# Reading a nanobody interface with human phosphomannomutase 1

This site on human phosphomannomutase 1 poses a problem of mixed chemistry. Its helices and an adjoining loop display leucines and aromatic rings among charged side chains. A binder must shield the oily surface from water while leaving the nearby charges solvated or suitably paired.

Target sequence: AVTAQAARRKERVLCLFDVDGTLTPARQKIDPEVAAFLQKLRSRVQIGVVGGSDYCKIAEQLGDGDEVIEKFDYVFAENGTVQYKHGRLLSKQTIQNHLGEELLQDLINFCLSYMALLRLPKKRGTFIEFRNGMLNISPIGRSCTLEERIEFSELDKKEKIREKFVEALKTEFAGKGLRFSRGGMISFDVFPEGWDKRYCLDSLDQDSFDTIHFFGNETSPGGNDFEIFADPRTVGHSVVSPQDTVQRCREIFFPETAHEA

Starting nanobody (VHH) sequence: QLQLVESGGGLVQPGGSLRLSCEASGFPFRFLIMGWYRQAPGKQRELVAFIDTDGSTTYADSVKGRFTISRDNAKNTVYLQMNSLRPEDTAIYYCATGVVRPGRTESTYAYWGKGTPVTVSS

Here is the predicted structure of the unmutated complex.
Amino acid sequence: AVTAQAARRKERVLCLFDVDGTLTPARQKIDPEVAAFLQKLRSRVQIGVVGGSDYCKIAEQLGDGDEVIEKFDYVFAENGTVQYKHGRLLSKQTIQNHLGEELLQDLINFCLSYMALLRLPKKRGTFIEFRNGMLNISPIGRSCTLEERIEFSELDKKEKIREKFVEALKTEFAGKGLRFSRGGMISFDVFPEGWDKRYCLDSLDQDSFDTIHFFGNETSPGGNDFEIFADPRTVGHSVVSPQDTVQRCREIFFPETAHEA
Amino acid sequence: QLQLVESGGGLVQPGGSLRLSCEASGFPFRFLIMGWYRQAPGKQRELVAFIDTDGSTTYADSVKGRFTISRDNAKNTVYLQMNSLRPEDTAIYYCATGVVRPGRTESTYAYWGKGTPVTVSS
């Protein structure tokens, strides 16, 4: 009891949540009951969110625009390349600042040259979409219709168009700190190594939390929460719904009321 | 810009041999699939052979066992060794390249050279 009481010094604890499937139904607004619980939870711990979406999308899902930075102590948009702490914008990192203009142009020019050699039954427009945290590369072009994207997807399954393109990129830019992932039916993403959700943890090291709990719903290998869930800087929690998230937090932080369903 | 330059064509007697060369420039050669097509007068262009980036090869039935495609990545060059030539091999031979394996009808292929004529006659 004395040892337990001595260990009860004021710990700094953060609960960090994924958004889609963890606090909200996918691409939908947060349930008022979940939102209310998070404010109650905030009386005991600090709370934050991390998502792959831009700030505006996260703000729309979690409230009425900018009130999200009032309701959460930490808001990490675009996997943490956009950071709000205690209502203030502290950082906005971009792929051009991180990679530098020389590597970025080598990458873009290689992609354009490669795609010029790729003759398809149809080509449209918007072959490279420049985002803050990644390049989205689409051999057919993102302006294609639904029918055209299905056609490309079927050809891609047979000819391994995106797979070969990614392998060429891996060879050409080996050792340059780049990662690649599929982007649905017609594209793939190129981004700096470490720019998954773990990126936000580098910022949080400066805040000296004793414990960071992470809650996510895609925590298996290959899922977008896997890296941050498995990171030794977090205590990872795999959840299946916003209601599950609330229940898990009740069990951890409100054990005296965990059975009041 | 990508350029393909063929050489090595000419007149040869039946049963003879020729070696065609195609030098590519303007894109890293190691990523290119290289192929040869031919077109005889009054006929449609047909695939002769291609060689993938890993060195794997494919031949049309009409040339299998007589023609050999090879590549030299250090010289950015693909070769077509043509042995036991026959009058029906008479055609303009085109070097072609892309980043996707060509279909039998070349529908997914990207770039073509100007061609090098081969005539097999006594």
């Amino acid at each position: 009891a004395v040892t337990a009481q001595a260990a009860r010094r004021k710990e700094r604890v953060l609960c960090l949540f994924d958004v889609d499937g963890t606090l909200t139904p996918a691409r939908q607004k947060i349930d008022p009951e979940v939102a209310a619980f998070l404010q109650k939870l905030r009386s005991r711990v600090q709370i934050g969110v991390v998502g792959g979406s831009d700030y505006c999308k996260i703000a729309e899902q979690l409230g009425d625009g900018d009130e999200v930075i009032e309701k959460f102590d930490y808001v990490f948009a675009e996997n943490g390349t956009v950071q709000y702490k205690h209502g203030r914008l502290l950082s906005k990192q971009t792929i051009q600042n991180h990679l530098g203009e020389e590597l970025l142009q080598d990458l873009i020019n290689f992609c354009l040259s490669y795609m010029a050699l790729l003759r398809l039954p149809k080509k449209r427009g918007t072959f490279i979409e420049f985002r803050n945290g990644m390049l989205n590369i689409s051999p057919i072009g993102r302006s294609c219709t639904l029918e055209e994207r299905i056609e490309f997807s079927e050809l891609d399954k047979k000819e391994k168009i995106r797979e070969k393109f990614v392998e060429a990129l891996k060879t050409e830019f080996a050792g340059k700190g780049l990662r690649f992932s599929r982007g649905g039916m017609i594209s793939f993403d190129v981004f700096p190594e470490g720019w998954d959700k773990r990126y936000c943890l580098d910022s949080l090291d400066q805040d000296s939390f004793d414990t960071i709990h992470f809650f996510g719903n895609e925590t298996s290998p290959g899922g977008n929460d896997f890296e941050i869930f498995a990171d030794p800087r977090t205590v990872g929690h795999s959840v299946v719904s916003p209601q599950d998230t609330v229940q898990r937090c009740r069990e951890i932080f409100f054990p005296e009321t965990a059975h009041e369903a | 810009q990508l350029q393909l330059v063929e050489s090595g064509g000419g007149l040869v007697q039946p049963g003879g041999s020729l070696r065609l060369s195609c030098e590519a420039s303007g894109f890293p050669f190691r990523f290119l699939i290289m192929g040869w097509y031919r077109q005889a007068p009054g006929k449609q262009r047909e695939l002769v052979a291609f060689i993938d980036t890993d060195g794997s090869t494919t031949y049309a039935d009409s040339v299998k066992g007589r023609f050999t495609i090879s590549r030299d990545n250090a010289k950015n060059t693909v070769y077509l060794q043509m042995n036991s030539l026959r009058p029906e091999d008479t055609a303009i031979y085109y070097c072609a390249t892309g980043v996707v394996r060509p279909g039998r009808t070349e529908s997914t292929y990207a770039y073509w050279g100007k061609g090098t004529p081969v005539t097999v006659s006594s």

All structures and effects on binding described here come from computational prediction, not from laboratory measurement. Residues are numbered sequentially along each chain, rather than by an antibody scheme.

The nanobody meets the site mainly through two loops, CDR1 and CDR3. Each mutant is compared with the parent, meaning the best design so far.

## The charged edge of CDR1

Binder Arg30 forms a salt bridge with target Glu172. What is the predicted consequence of R30K for target engagement?

Result: Probably no change in engagement, and the parent stays. Lys30 only grazes target Thr171 and Glu172. The salt bridge disappears at no evident cost, perhaps because water competes well for these charges.

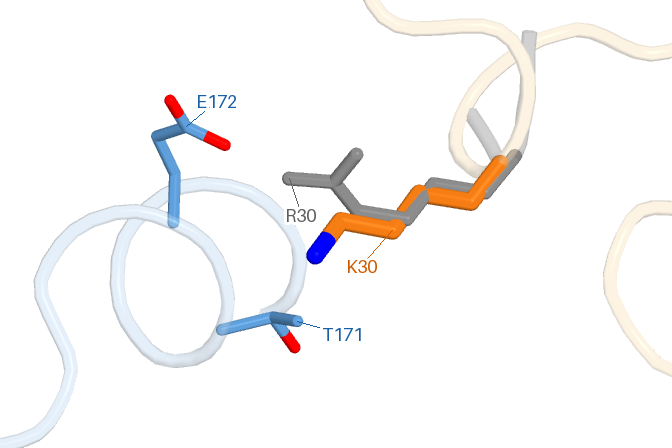
R30K beside target Thr171 and Glu172, with the old side chain gray, the new one orange and target residues blue. The close-ups each come from a single predicted structure, whose polar contacts are dashed; the text follows the consensus of the predictions, so the two can differ.

## CDR3 and the CDR1 edge

Binder Thr108, in CDR3, makes only glancing contact with target Arg119. Is T108S expected to weaken or strengthen association with the target?

Result: It strengthens the predicted association, and T108S is carried forward. Ser108 still just brushes Arg119, but contacts shift elsewhere. Binder Val99 gains a backbone-to-backbone hydrogen bond with target Leu117, binder Val100 reaches target Ile161, and binder Arg101 no longer sits near the like charge of target Lys164. Removing threonine's methyl group may let the loop settle differently, though the local contact does not explain the gain.

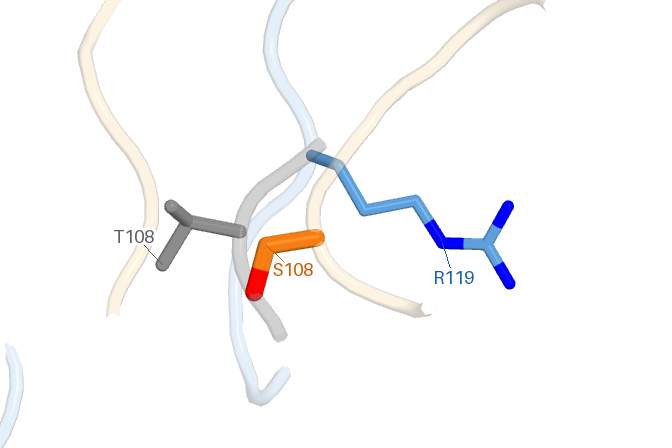
T108S with target Arg119.

Binder Val100 rests against target Leu118 and Ile161. Claim: the V100G mutant is a better predicted binder than the parent. Agree or disagree?

Result: Agree, it is predicted to bind far better, and V100G joins T108S in the parent. Gly100 merely skims target Tyr114, Leu118, Ile161 and Lys164. Its neighbour Arg101, however, now lies against target Leu118, donates a hydrogen bond to the backbone of target Arg119 and forms a salt bridge with target Glu159. Glycine has no side chain and allows unusual backbone angles, so it probably gives Arg101 the room or geometry to use both its hydrocarbon stem and its charged tip.

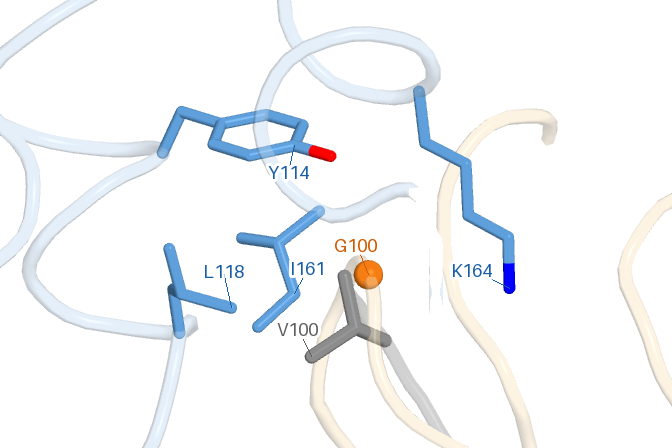
V100G among target Tyr114, Leu118, Ile161 and Lys164.

In this parent, binder Arg30 leans on target Thr171 and pairs with Glu172. Is complex formation predicted to be favoured or disfavoured by R30N?

Result: Neither; modelled formation is essentially unaffected, so Arg30 stays. The shorter, neutral Asn30 loses the salt bridge and scarcely reaches Thr171. A positive charge seems dispensable here.

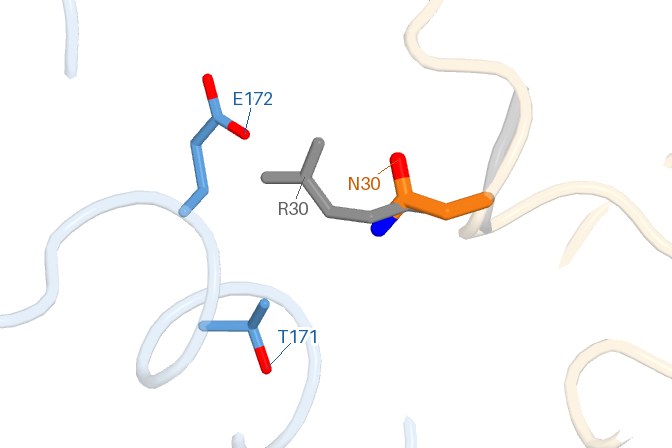
R30N near target Thr171 and Glu172.

## CDR3 over the leucine patch

Binder Gly100 lightly touches target Tyr114, Leu118, Ile161 and Lys164. What consequence would you predict for target engagement from G100R?

Result: Probably much weaker engagement, and the parent is retained. Arg100 contacts target Leu118 and makes backbone hydrogen bonds with target Leu117 and Arg119. In exchange, binder Arg101 loses its hold on Leu118 and the Arg119 backbone, and binder Leu2, in the framework, leaves Leu117. The new contacts apparently cannot replace the arrangement they disrupt.

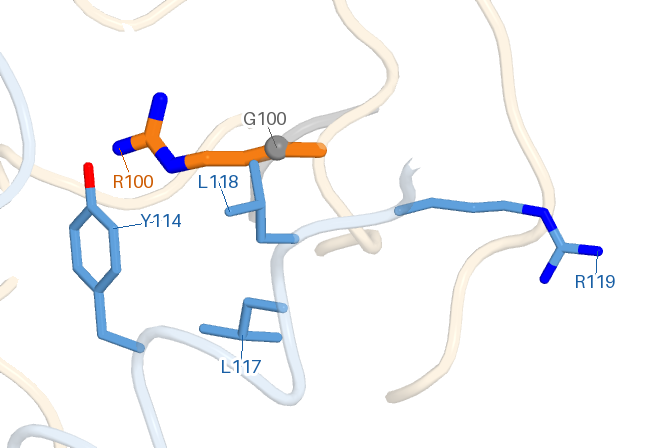
G100R, with the old binder laid onto the new pose, beside target Tyr114, Leu117, Leu118 and Arg119.

Binder Gly98 only brushes target Leu117. In the prediction, does G98A weaken or strengthen association?

Result: It does neither to any clear degree in the model, and Gly98 is kept. Ala98 has the same faint contact with Leu117, suggesting that a methyl group fits but finds little to bury.

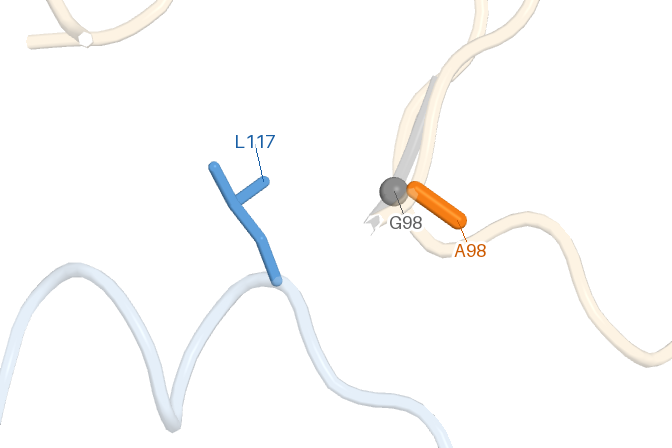
G98A next to target Leu117.

Binder Gly100 sits at the fringe of target Tyr114, Leu118, Ile161 and Lys164. Claim: G100E gives a better predicted binder than the parent. Agree or disagree?

Result: Disagree; it is predicted to bind far worse and is set aside. Glu100 lies against Leu118 but brings its negative charge close to target Glu159. Binder Arg101 loses its Leu118 packing, its hydrogen bond to target Arg119 and its salt bridge with Glu159. A new hydrogen bond from the backbone of binder Ser107 to Arg119 does not compensate. Repulsion probably adds to the general cost of a side chain at position 100.

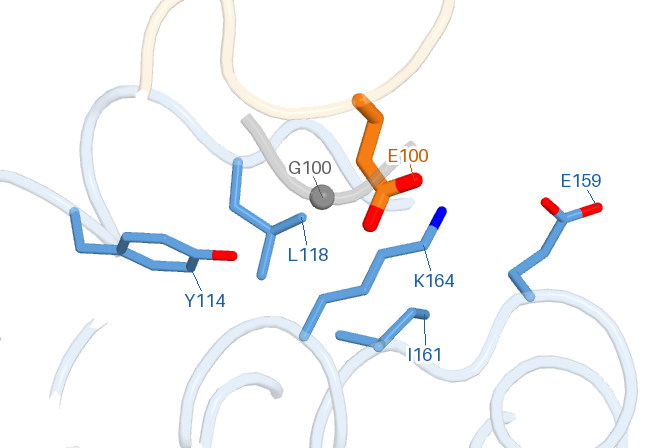
G100E with target Tyr114, Leu118, Glu159, Ile161 and Lys164.

Binder Pro102 rests on target Glu159. Should P102L favour or disfavour the modelled complex?

Result: Neither; predicted formation is about the same, and the parent stands. Leu102 keeps the packing and adds a backbone hydrogen bond to Glu159. Unlike proline, leucine has a backbone NH to donate, but lost rigidity may offset that benefit.

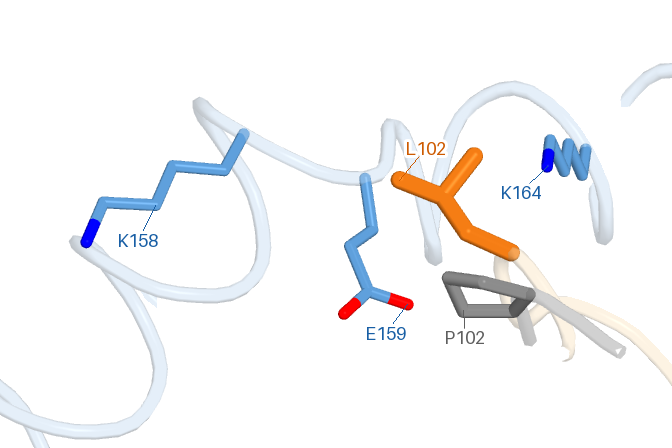
P102L near target Lys158, Glu159 and Lys164.

Binder Gly98 has marginal contact with target Leu117. What does G98M do to predicted target engagement?

Result: Probably no change, so the mutation is not kept. Met98 hardly touches Leu117 either. The backbone of binder Ser107 gains a hydrogen bond to target Arg119, while binder Arg101 loses its packing against target Ile161. Even a long nonpolar side chain seems to be accommodated without contributing much.

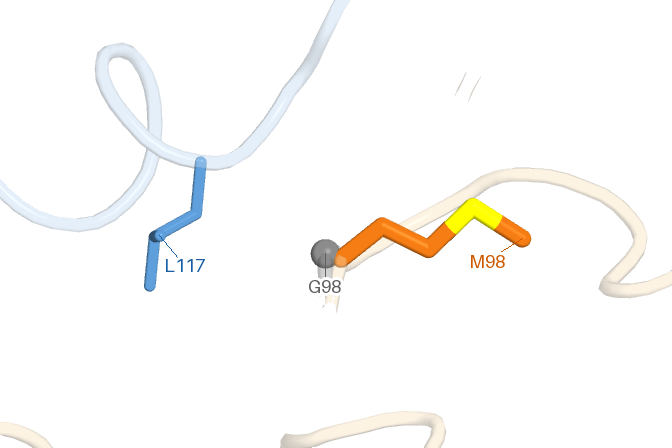
G98M beside target Leu117.

Binder Gly100 just skirts target Tyr114, Leu118, Ile161 and Lys164. Is the G100L mutant expected to associate more weakly or more strongly?

Result: Much more weakly, by prediction, and Gly100 stays. Leu100 nestles against Leu118 and Ile161, a reasonable hydrophobic match in isolation. Yet binder Arg101 again loses Leu118 and the backbone of target Arg119, and binder Leu2 loses target Leu117. Valine, arginine, glutamate and leucine all trail glycine, which suggests that a side chain here interferes with Arg101 whatever its charge.

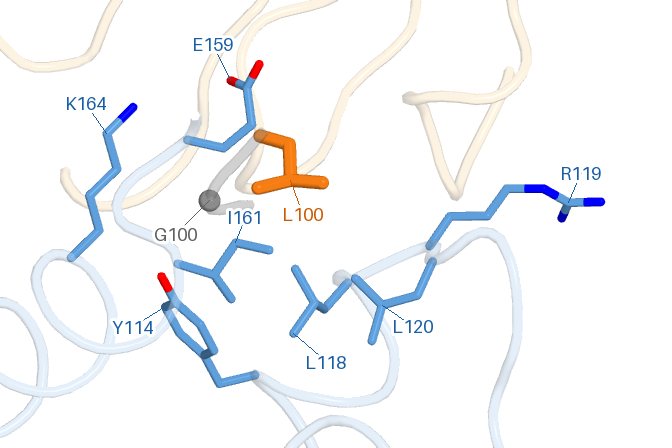
G100L amid target Tyr114, Leu118, Arg119, Leu120, Glu159, Ile161 and Lys164.

## CDR1 on the helices and the flank of CDR3

Binder Phe27 lies across target Phe110, Ser113, Tyr114 and Leu117. Claim: the F27L mutant is predicted to bind better than the parent. Agree or disagree?

Result: Disagree; its predicted binding is worse, and Phe27 is retained. Leu27 packs only against Leu117, and binder Phe31 loses its contact with target Glu172. Leucine is hydrophobic, but it seems to lack the reach and broad face needed to span this helical surface.

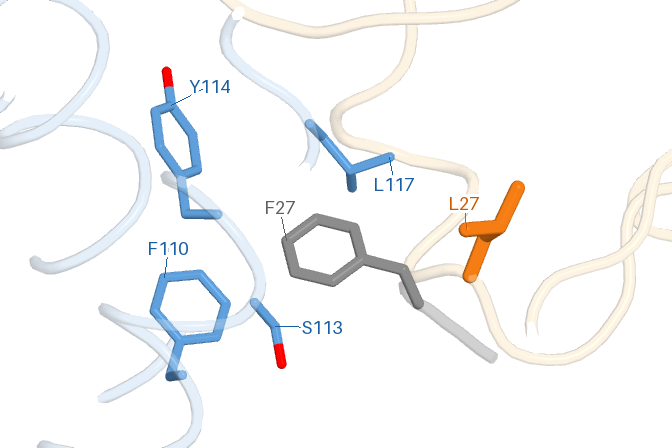
F27L against target Phe110, Ser113, Tyr114 and Leu117.

Binder Ser107, in CDR3, grazes target Arg119. Is computed complex formation favoured or disfavoured by S107G?

Result: Neither; it is predicted to be largely unaffected, and the parent is unchanged. Gly107 remains at the margin of Arg119, so the serine hydroxyl probably contributes little.

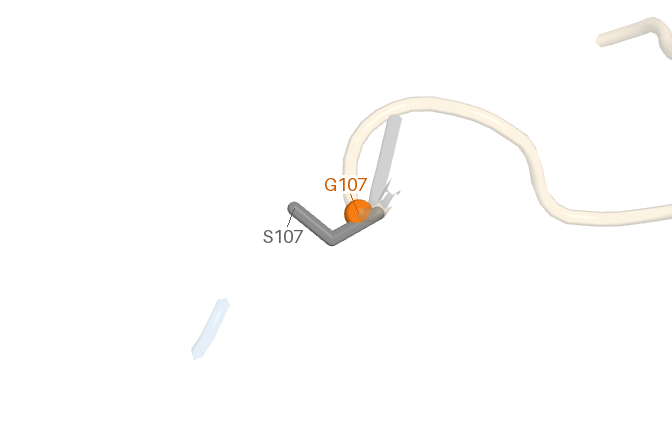
S107G, with no target residue close enough to be drawn.

Binder Arg30 contacts target Thr171 and bridges to Glu172. What is the predicted consequence of R30K now that the parent carries T108S and V100G?

Result: Probably no change in engagement, and Arg30 remains. Lys30 again only brushes Thr171 and Glu172. Together with the asparagine mutant, this suggests that the salt bridge adds little in either parent.

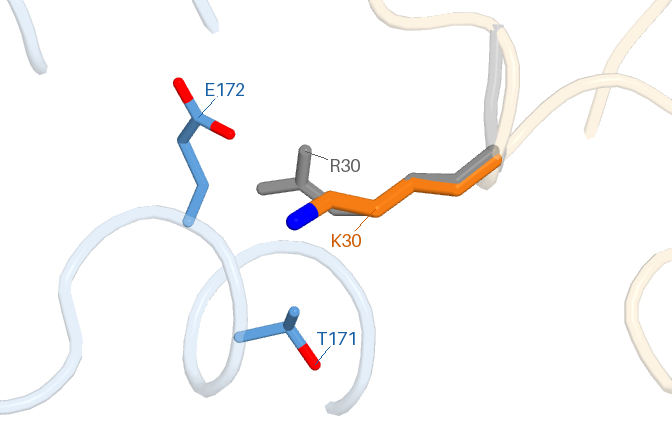
R30K alongside target Thr171 and Glu172.

The ring of binder Phe27 covers target Phe110, Ser113, Tyr114 and Leu117. Does F27S weaken or strengthen the modelled association?

Result: It weakens the modelled association and is dropped. Ser27 retains just a trace of contact with Leu117, and binder Phe31 comes off target Thr171. Like leucine, the small polar serine probably leaves uncovered a surface that the ring shields.

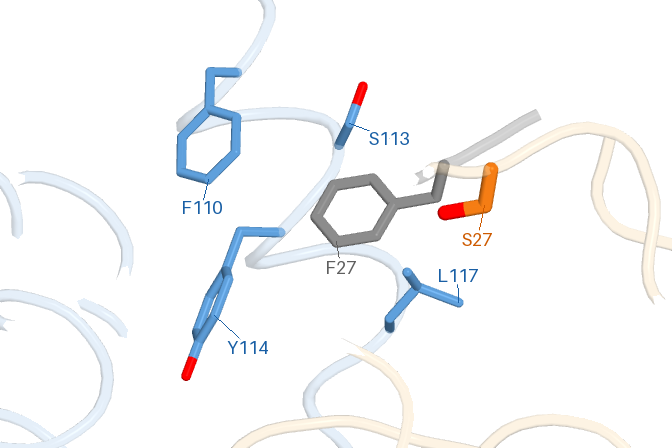
F27S with target Phe110, Ser113, Tyr114 and Leu117.

## The start of CDR3 at target Leu117

Binder Gly98 sits just within reach of target Leu117. Claim: G98D improves predicted binding over the parent. Agree or disagree?

Result: Disagree; predicted binding is far worse, and the parent stays. Asp98 still scarcely touches Leu117, but binder Val99 loses its backbone hydrogen bond to that residue. A new salt bridge between binder Asp52 and target Lys164 does not make up the difference. Because alanine and methionine are tolerated, size alone is an unlikely cause. A carboxylate is costly to strip of water and may shift the loop on this oily patch.

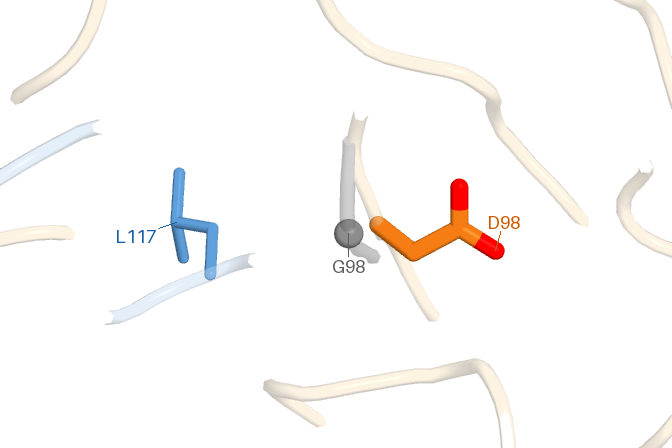
G98D near target Leu117.

Binder Val99 fits against target Tyr114, Leu117 and Leu118, and shares a backbone hydrogen bond with Leu117. Is complex formation expected to be favoured or disfavoured by V99W?

Result: Strongly disfavoured in the prediction, so Val99 is kept. The mutant cannot be placed reliably on the target, leaving no new contacts to interpret. The indole ring may simply be too large for the space that valine fills.

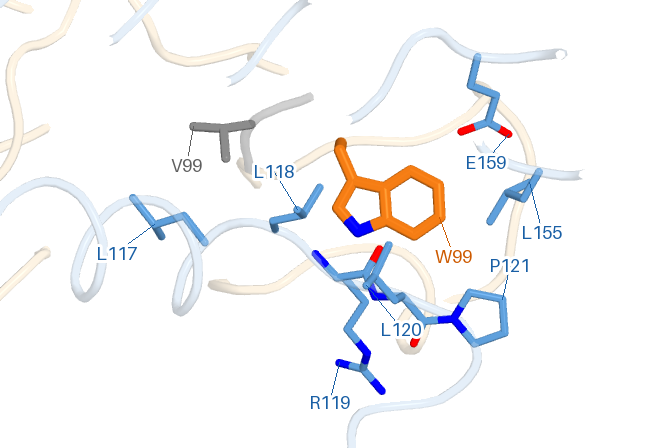
V99W, laid onto the parent's pose, with target Leu117, Leu118, Arg119, Leu120, Pro121, Leu155 and Glu159.

## The whole interface

The best design overall carries T108S and V100G. It is predicted to bind far better than the starting nanobody, with moderate confidence in the modelled interface.

Its sequence: QLQLVESGGGLVQPGGSLRLSCEASGFPFRFLIMGWYRQAPGKQRELVAFIDTDGSTTYADSVKGRFTISRDNAKNTVYLQMNSLRPEDTAIYYCATGVGRPGRTESSYAYWGKGTPVTVSS

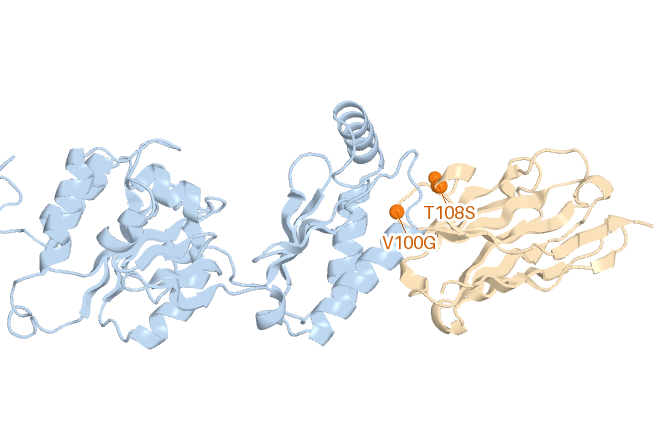
The whole final complex, with the target pale blue, the binder pale orange and the changes T108S and V100G as orange spheres.

The predictions favour hydrophobic cover for the target surface formed by Phe110, Tyr114, Leu117 and Leu118. On the binder, that means an aromatic ring at position 27 and a compact nonpolar side chain at 99, with its backbone bonded to target Leu117. Binder Phe31, Leu2 and Ala110 add packing, although no mutant tests them.

They also favour glycine at binder position 100, apparently so that Arg101 can lie along target Leu118 and reach target Glu159 and the Arg119 backbone. Serine is preferred to threonine at binder position 108, while positions 30, 102 and 107 tolerate the replacements tried.

The changes to avoid in the binder, according to these predictions, are a side chain at 100, a negative charge at 98, a residue as bulky as tryptophan at 99 and loss of the ring at 27.